# Tuning an antibody Fv against a VapC toxin

The target is a type II toxin-antitoxin system VapC family toxin from Candidatus Sysuiplasma superficiale: MVVLDTNVAINVLHGDSGVIDAINTYSEGSKLSITVVNQYELLRELITEGEQGRERLREFLSALIIHTLGEKEINCSAEIYQKLKERGKHVNEPDIIIAGIAMSNSERLLTSDRDFRPIKSSSPVWDRQIILP

The starting Fv, with heavy (H:) and light (L:) chains each numbered sequentially: VH: DVQLQESGPSLVKPSQTLSLTCSVTGDSISGGLWSWIRKFPGNRLEYMGYVYKYIPNSYNPSLKSRISITRDTSKNQYYLDLNSVTTEDTATYYCANIVRDYWGQGTLVTVSA VL: DIVLTQSPATLSVTPGNSVSLSCRASQSVSTRLHWYQQKSHESPRLLIKAANTRASGIPSRFSGSGSGTDFTLSINSVETEDFGMYFCQQSSTAPHTFGGGTKLEIK

Modelled complex:
């Protein structure tokens, strides 16, 4: 499965054919997912978009697997945080948690947010699993 | 090695439903965004709409309540239904994945009594 | 809907000369504007994707520029095989839309 970061998901909702093609390439037909952190960010950013926007968001979310934040996800997020601290790198906490959820579920994270670069460079596994086109 | 082919009637009477099939080989339609486009006499192109798994179809507002685009992933086909056609719907119809530059050859559909 | 206005509607040019085709969007499409060529009796062909990136197999005499609302397709040293219709298309926001087209014809 592929986990979509918030900006990628927003572009899907807007029908961006280039983003959709990239997702199709990296997912190889497998089901798409987001984290509960991305779900919150989508609801926060899109709640003001009239009834048509809310309906599109509801249908989009109903088609996705939504990964929650449990013990394994928290432990992975803390590992990522510690690795960043050892390297003197700063990444905002929501991005650390998003990465922790994706990595603990052994899924690739598709993002356009360059703030994931420090996480990506902290481990060969994370480098391979965080896709930053 | 990806091929798209339109099939369906070349002549439709006014008020009928125009139904076309796009058959895709060499790639799966289960992912990506698969479209219908038409070219009118006079060479104007119109984007009619698309089908994609994760969001509701988006249609050109000028076609709003008349158009439906559906798919059958088990057959690797997707479909166009255009209701209540008039002579103004006479056009060459293309199926396409336009971002990949995959196009069918186009099929001319004439609407006349 | 995002309206794409192409100008001029027809452009007559002598082979060997250079031309520029304009596409203006009614609201920003960022860089999500694409250029297509369609010759008589052929399917459209992608020339430029994402405002400025040539598609595979497209000669270097074709180039694109612009972002936001104003976009230009340039053809340096027009060749006889370049005559036909040129369309811009936006994929920023559904419904996706095409411009009205520019016909490039021999002078």
């Amino acid at each position: 499965m592929v986990v979509l970061d918030t900006n990628v998901a927003i572009n899907v909702l807007h029908g961006d054919s280039g983003v959709i093609d990239a997702i199709n390439t990296y997912s190889e037909g497998s089901k798409l997912s987001i984290t509960v952190v991305n779900q919150y960010e989508l609801l926060r950013e899109l709640i003001t978009e009239g009834e048509q926007g809310r309906e599109r968001l509801r249908e989009f979310l109903s088609a996705l697997i939504i990964h929650t934040l449990g013990e394994k996800e928290i432990n992975c997020s803390a590992e990522i945080y510690q690795k960043l601290k050892e390297r003197g790198k700063h990444v905002n906490e929501p991005d650390i948690i998003i990465a922790g959820i994706a990595m603990s579920n052994s899924e690739r994270l598709l993002t356009s947010d360059r703030d994931f670069r420090p996480i990506k460079s902290s481990s060969p596994v994370w480098d391979r699993q965080i896709i930053l086109p | 090695d990806v091929q798209l082919q339109e099939s369906g009637p070349s002549l439709v009477k006014p008020s009928q439903t125009l139904s076309l099939t796009c058959s895709v080989t060499g790639d799966s339609i289960s992912g990506g965004l698969w479209s219908w486009i038409r070219k009118f006499p006079g060479n104007r192109l119109e984007y009619m709409g698309y089908v994609y798994k994760y969001i509701p179809n988006s249609y050109n507002p000028s076609l709003k309540s008349r158009i439906s685009i559906t798919r059958d992933t088990s057959k690797n086909q997707y479909y166009l239904d255009l209701n209540s056609v008039t002579t103004e719907d006479t056009a060459t119809y293309y199926c396409a994945n336009i971002v990949r530059d995959y196009w069918g050859q186009g099929t001319l559909v004439t609407v006349s009594a | 809907d995002i309206v794409l206005t192409q100008s001029p509607a027809t452009l007559s040019v002598t082979p060997g000369n250079s031309v520029s085709l304009s596409c203006r969007a009614s609201q920003s499409v960022s860089t999500r504007l694409h250029w297509y060529q369609q010759k008589s009796h052929e399917s459209p062909r992608l020339l430029i994707k994402a405002a400025n990136t040539r598609a595979s197999g497209i000669p270097s005499r074709f180039s694109g520029s612009g972002s936001g609302t104003d976009f230009t397709l340039s053809i340096n040293s027009v060749e006889t095989e370049d005559f036909g219709m040129y369309f811009c298309q936006q994929s920023s926001t559904a419904p996706h839309t095409f411009g009205g087209g520019t016909k490039l014809e021999i002078k």

All structures and binding outcomes here are computed predictions rather than measurements.

## 1. H:Gly31 to Leu, H:Tyr54 to Arg, L:Arg32 to Lys

H:Gly31 grazes target Asn24, and L:Arg32 forms a salt bridge with target Asp16. H:Tyr54 hydrogen-bonds to the backbone of target Leu32 and rests against Leu32, Phe60, Ala63 and Leu64.

This mutant is predicted to bind worse than the starting baseline and has no reliable docked position. Putting a charge on that hydrophobic patch is a plausible cause, though the replacements cannot be separated.

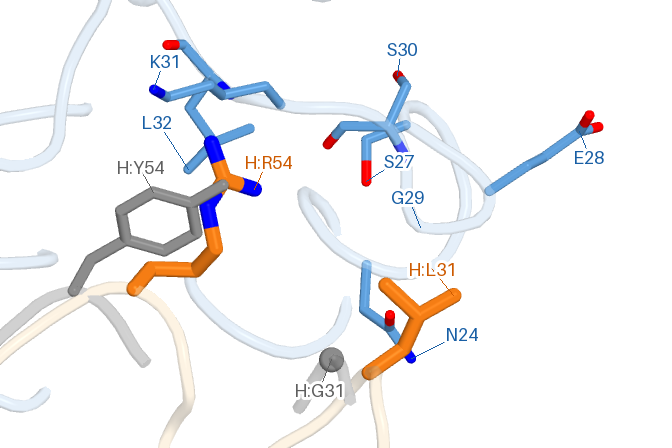
H:Tyr54 to Arg and H:Gly31 to Leu, overlaid on the earlier pose near target Asn24 and Leu32, with old side chains gray, new ones orange and target residues blue. Only one of the repeated predictions is pictured each time, with dashes for its possible hydrogen bonds; the text follows the consensus of the predictions, so the two can differ.

## 2. L:Ser92 to Lys

L:Ser92, in CDR-L3, only brushes target His14.

The replacement is predicted to strengthen binding and becomes the baseline. The lysine makes a salt bridge and a backbone-to-backbone hydrogen bond with target Asp16, so a long, positive side chain probably suits this acidic spot. L:Arg32 also gains contact with target Gly18, and L:Ser91 bonds to target Ser17, while H:Tyr54 loses its hydrogen bond.

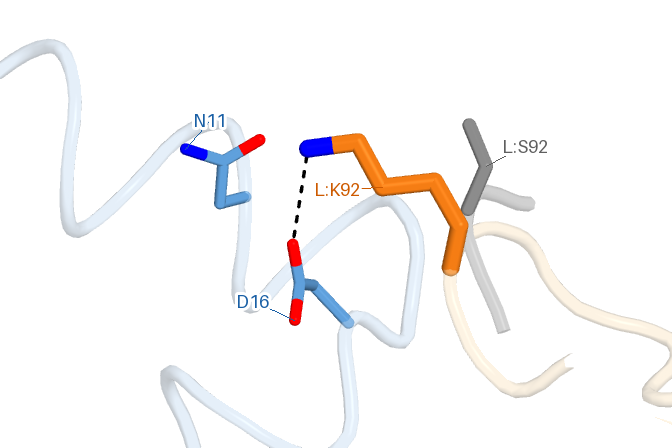
L:Ser92 to Lys beside target Asn11 and Asp16.

## 3. H:Arg100 to Lys

H:Arg100, in CDR-H3, forms a salt bridge with target Asp21.

Predicted binding is about the same, so the baseline stays. The lysine hardly reaches Asp21, which suggests that this salt bridge contributes little.

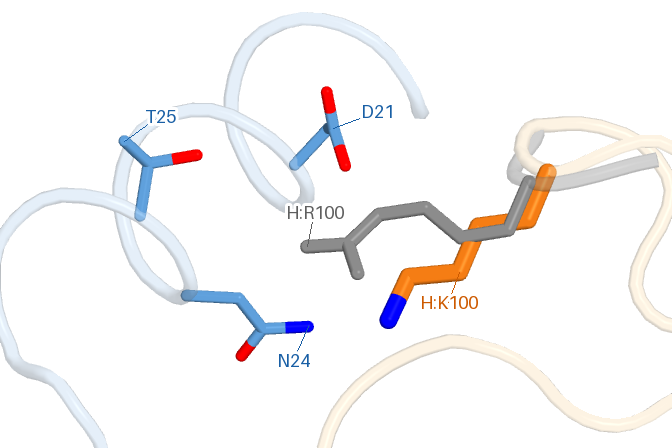
H:Arg100 to Lys near target Asp21, Asn24 and Thr25.

## 4. H:Tyr52 to Phe, H:Ile55 to Leu, L:Arg32 to Met

In CDR-H2, H:Tyr52 leans on target Ile20, and H:Ile55 on Val12 and Leu13. L:Arg32 contacts target Gly18 and pairs with Asp16.

The mutant is predicted to destabilize the complex greatly, and no dependable pose emerges. Methionine cannot form the salt bridge, but the two conservative heavy-chain replacements may also matter.

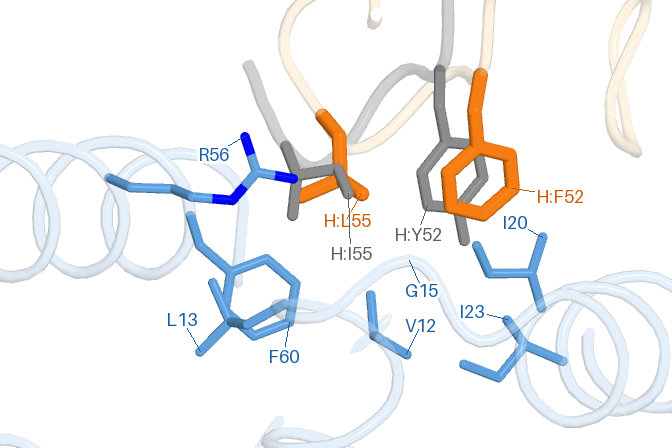
H:Ile55 to Leu and H:Tyr52 to Phe near target Val12, Leu13 and Ile20.

## 5. L:Ala94 to Ser

L:Ala94 shares a backbone-to-backbone hydrogen bond with target His14.

The mutant performs like the baseline in silico and is not kept. Serine makes the same bond, as expected for a contact that needs no side chain.

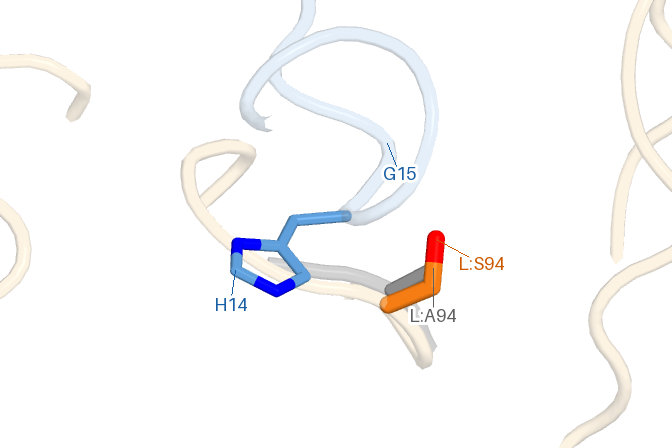
L:Ala94 to Ser beside target His14 and Gly15.

## 6. H:Tyr50 to Gly, H:Tyr54 to Phe, H:Val99 to Ala

H:Tyr50 skims target Gly15, H:Tyr54 covers the hydrophobic patch around target Leu32, and H:Val99 sits against target Ser17 and Asp21.

Predicted binding hardly changes, and the baseline stands. H:Gly50 has no steady contact, H:Phe54 keeps only Leu32, and H:Ala99 just grazes its neighbours. The contacts do not explain why these losses are tolerated.

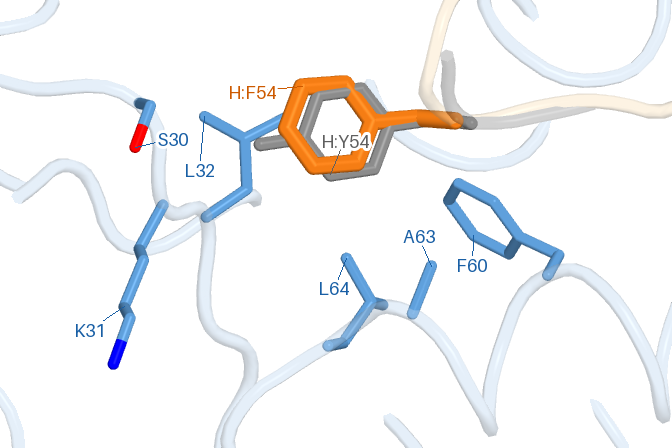
H:Tyr54 to Phe near target Leu32, Phe60, Ala63 and Leu64.

## 7. H:Lys53 to Gln

H:Lys53 lies in CDR-H2 but makes no lasting contact with the target.

The mutant ties with the baseline in silico and is set aside. Glutamine also stays clear of the target, so the charge here seems unimportant in this pose.

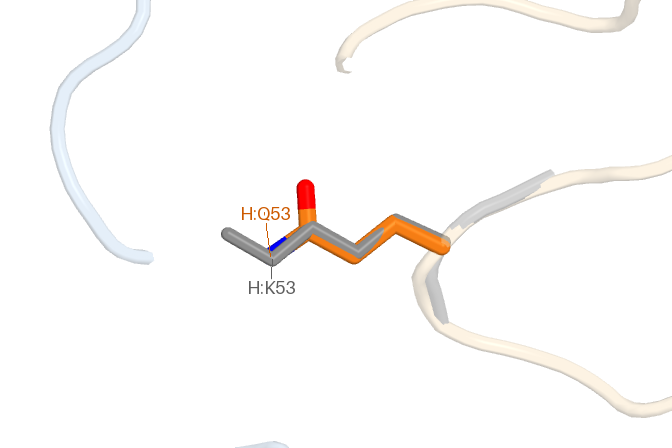
H:Lys53 to Gln, with no target residue close enough to show.

## 8. L:Lys49 to Ile

L:Lys49 is a framework residue with no steady target contact.

This replacement is predicted to weaken binding. Isoleucine makes no contact either, and L:Arg32 loses its hold on target Gly18. Removing a positive charge near target Asp21 might contribute, but direct contacts offer no explanation.

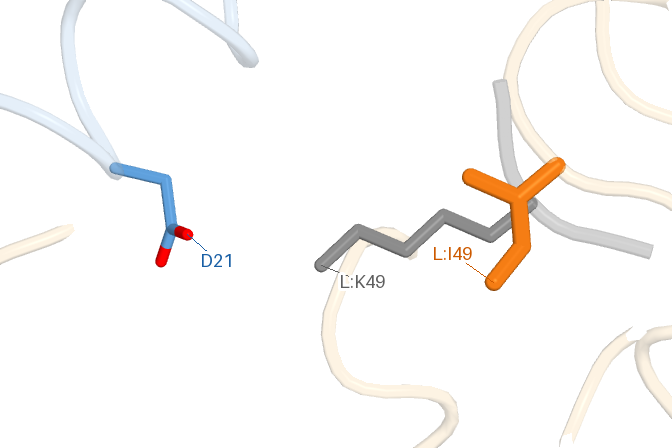
L:Lys49 to Ile near target Asp21.

## 9. H:Lys53 to Gln, H:Val99 to Asn, L:Ser91 to Gly

H:Lys53 is off the target, H:Val99 rests on target Ser17 and Asp21, and L:Ser91 hydrogen-bonds to Ser17.

The mutant outperforms the baseline in silico, and all three replacements carry forward. The pose shifts. H:Asn99 hydrogen-bonds to target Asp21 and Thr25 and lies against Asn24, L:Gly91 bonds to Ser17 through its backbone, and H:Gln53 brushes target Ala63. H:Tyr52 gains a hydrogen bond to Asn24, and H:Tyr54 recovers its bond to target Leu32.

H:Arg100 trades its Asp21 salt bridge for contact with target Glu28, while L:Arg32 now pairs with Asp21. An amide plausibly fits this polar helix face better than valine, but no replacement can take sole credit.

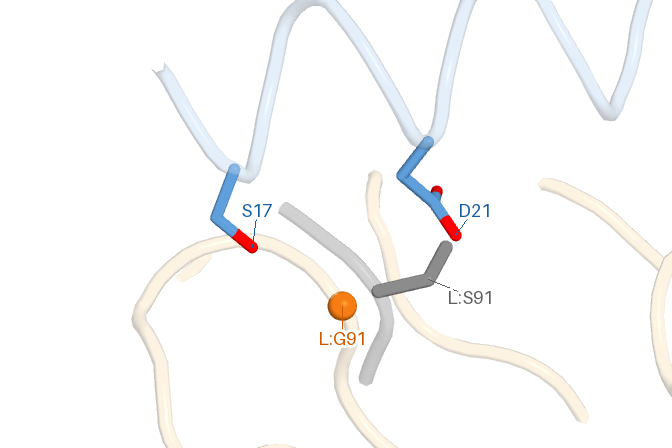
L:Ser91 to Gly near target Ser17 and Asp21, with the old binder overlaid on the new pose.

## 10. H:Tyr52 to Phe, H:Tyr54 to Ala, L:Lys92 to Tyr

H:Tyr52 touches target Ile20 and hydrogen-bonds to Asn24, while H:Tyr54 spans the Leu32 patch and bonds to its backbone. The backbone of L:Lys92 now bonds to target Gly18.

This mutant is predicted to bind far worse. H:Phe52 keeps only Ile20, H:Ala54 meets only target Glu59, and L:Tyr92 merely skims Ser17 and Gly18. Losing three hydrogen bonds and a large aromatic contact together probably explains the drop.

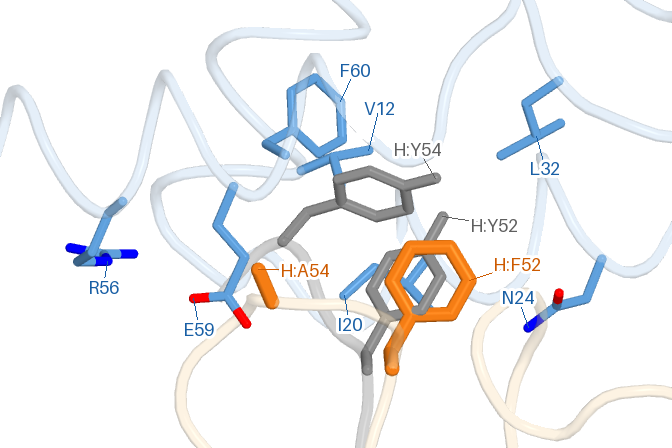
H:Tyr54 to Ala and H:Tyr52 to Phe near target Ile20, Asn24, Leu32 and Glu59, with the old binder overlaid on the new pose.

## 11. H:Ile55 to Lys, L:His34 to Glu, L:Lys49 to Leu

H:Ile55 nestles against target Val12 and Leu13. In the current pose, L:His34 hydrogen-bonds to target Asp21, and L:Lys49 touches Thr25 and forms a salt bridge with Glu28.

A large destabilization of the complex is predicted. H:Lys55 bonds to the Leu13 backbone but lands near target Arg56, L:Glu34 sits near Asp21, and L:Leu49 loses the salt bridge. Two like-charge pairs and one lost attraction point to an electrostatic mismatch.

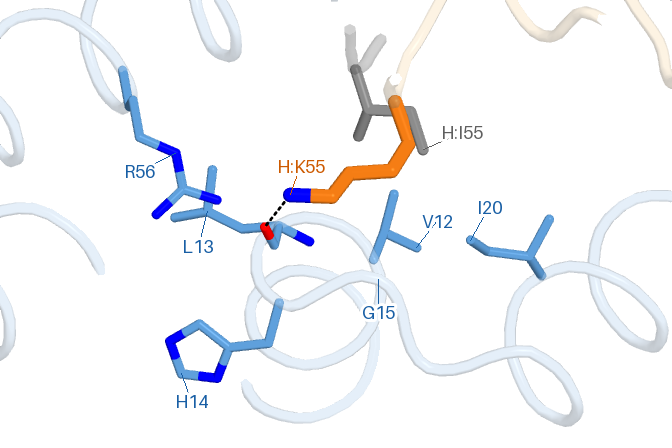
H:Ile55 to Lys near target Val12, Leu13 and Arg56.

## 12. H:Tyr54 to Phe, H:Ile55 to Val, L:Gly91 to Asp

H:Tyr54 and H:Ile55 cover the target's hydrophobic surface, including Leu32 and Val12, and L:Gly91 bonds to target Ser17.

The mutant underperforms in silico. H:Phe54 touches only Leu32 and lacks the hydrogen bond, H:Val55 adds target Phe60, and L:Asp91 still bonds to Ser17. The pose shifts, and H:Leu33, H:Tyr52 and H:Asn99 lose contacts with target Asn24. Since H:Phe54 was tolerated in mutant 6, the shift may matter more than the missing hydroxyl.

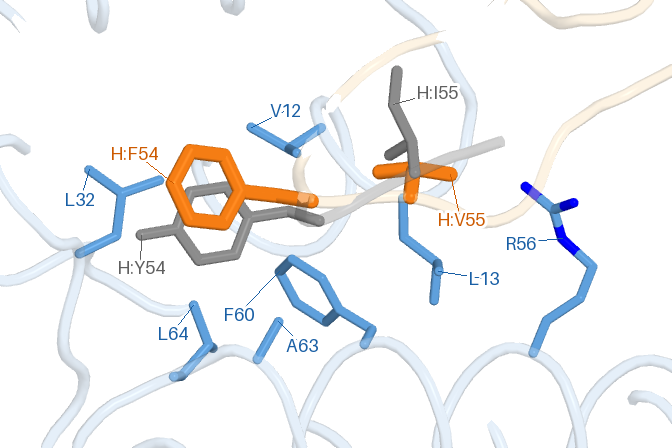
H:Tyr54 to Phe and H:Ile55 to Val near target Val12, Leu13, Leu32 and Phe60.

## 13. H:Tyr52 to Arg, H:Asn99 to Ser, L:Thr93 to Tyr

H:Tyr52 contacts target Ile20 and Asn24, H:Asn99 bridges target Asp21 and Thr25, and L:Thr93 grazes target Ser17.

These replacements are predicted to weaken binding sharply. In a shifted pose, H:Arg52 makes only glancing contacts, H:Ser99 keeps just the Asp21 bond, and L:Tyr93 leans on target His14. H:Tyr54 also loses its hydrogen bond. Flexible arginine is probably a poor substitute for the ring, and serine may be too short to bridge both partners.

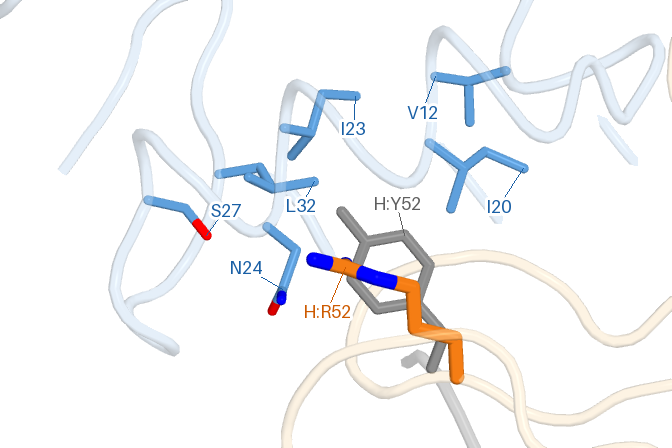
H:Tyr52 to Arg near target Ile20, Ile23, Asn24 and Leu32.

## 14. H:Gln53 to Lys, H:Ile98 to Leu, L:Lys92 to Asn

H:Gln53 brushes target Ala63, H:Ile98 has no steady target contact, and L:Lys92 bonds to the backbone of target Gly18.

In silico, the mutant underperforms by a wide margin. Neither new heavy-chain residue engages the target, and L:Asn92 only skims target His14, Gly15 and Asp16. The pose moves, again shedding contacts with target Asn24. Losing the lysine is a reasonable suspect given mutant 2, though indirect effects of the other replacements remain possible.

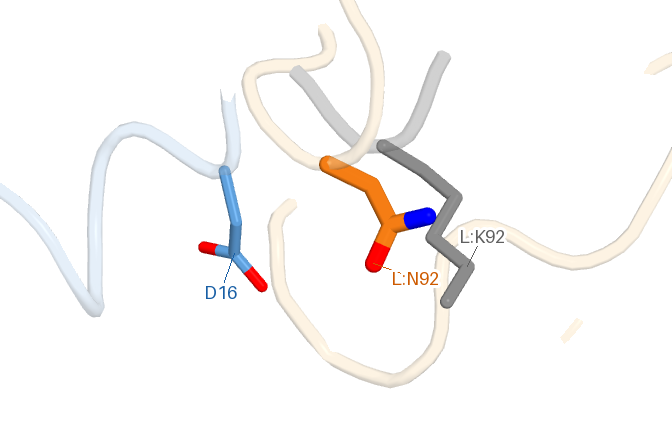
L:Lys92 to Asn near target Asp16, with the old binder overlaid on the new pose.

## 15. L:Thr31 to Asn

L:Thr31, in CDR-L1, makes no lasting target contact.

Predicted binding is essentially unchanged, and the baseline stays. Asparagine also remains off the interface, which probably explains the tie.

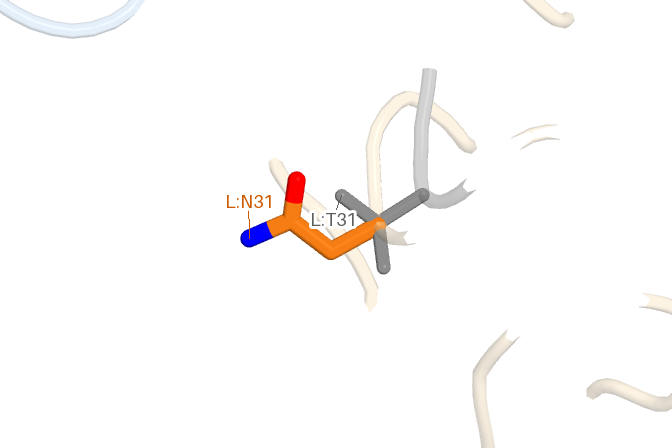
L:Thr31 to Asn, with no target residue within drawing range.

## The best design and what the target favors

Mutant 9 is the best overall, carrying H:Lys53 to Gln, H:Val99 to Asn, L:Ser91 to Gly and L:Ser92 to Lys. It is predicted to bind far better than the starting Fv, with moderate confidence in the modelled interface.

Its sequence is: VH: DVQLQESGPSLVKPSQTLSLTCSVTGDSISGGLWSWIRKFPGNRLEYMGYVYQYIPNSYNPSLKSRISITRDTSKNQYYLDLNSVTTEDTATYYCANINRDYWGQGTLVTVSA VL: DIVLTQSPATLSVTPGNSVSLSCRASQSVSTRLHWYQQKSHESPRLLIKAANTRASGIPSRFSGSGSGTDFTLSINSVETEDFGMYFCQQGKTAPHTFGGGTKLEIK

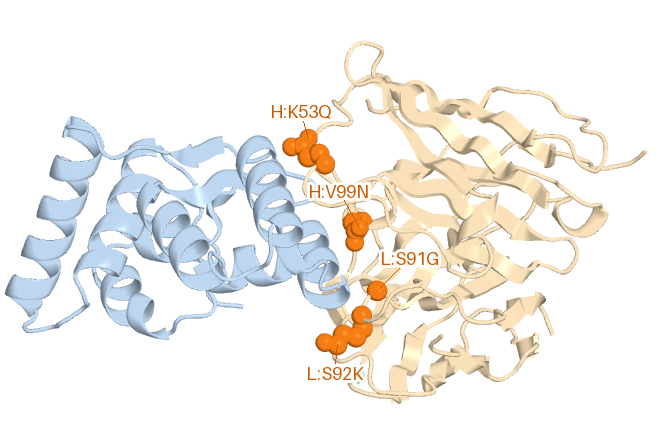
The final complex, with the target pale blue, the binder pale orange and the changed side chains as orange spheres.

On the target's hydrophobic surface, the predictions favor H:Ile55 against Val12 and Leu13, and an aromatic residue at H:54 over Leu32, Phe60, Ala63 and Leu64. Tyrosine there can also bond to the Leu32 backbone.

Along the target's polar helix, they favor hydrogen-bonding side chains: H:Tyr52 at Asn24, H:Asn99 between Asp21 and Thr25, and L:His34 at Asp21. Near the target's acidic residues, they favor positive charges, with L:Arg32 at Asp21 and L:Lys49 at Glu28. L:Lys92 is the only gain shown by a single replacement, although in the final pose it binds through its backbone beside L:Gly91.

The predictions argue against removing those light-chain charges, placing an acid beside target Asp21 or a base beside Arg56, putting charges at H:52 or H:54, and disturbing the contacts around target Asn24. Most of these warnings come from combined replacements, so they are firmer as a pattern than for any one position.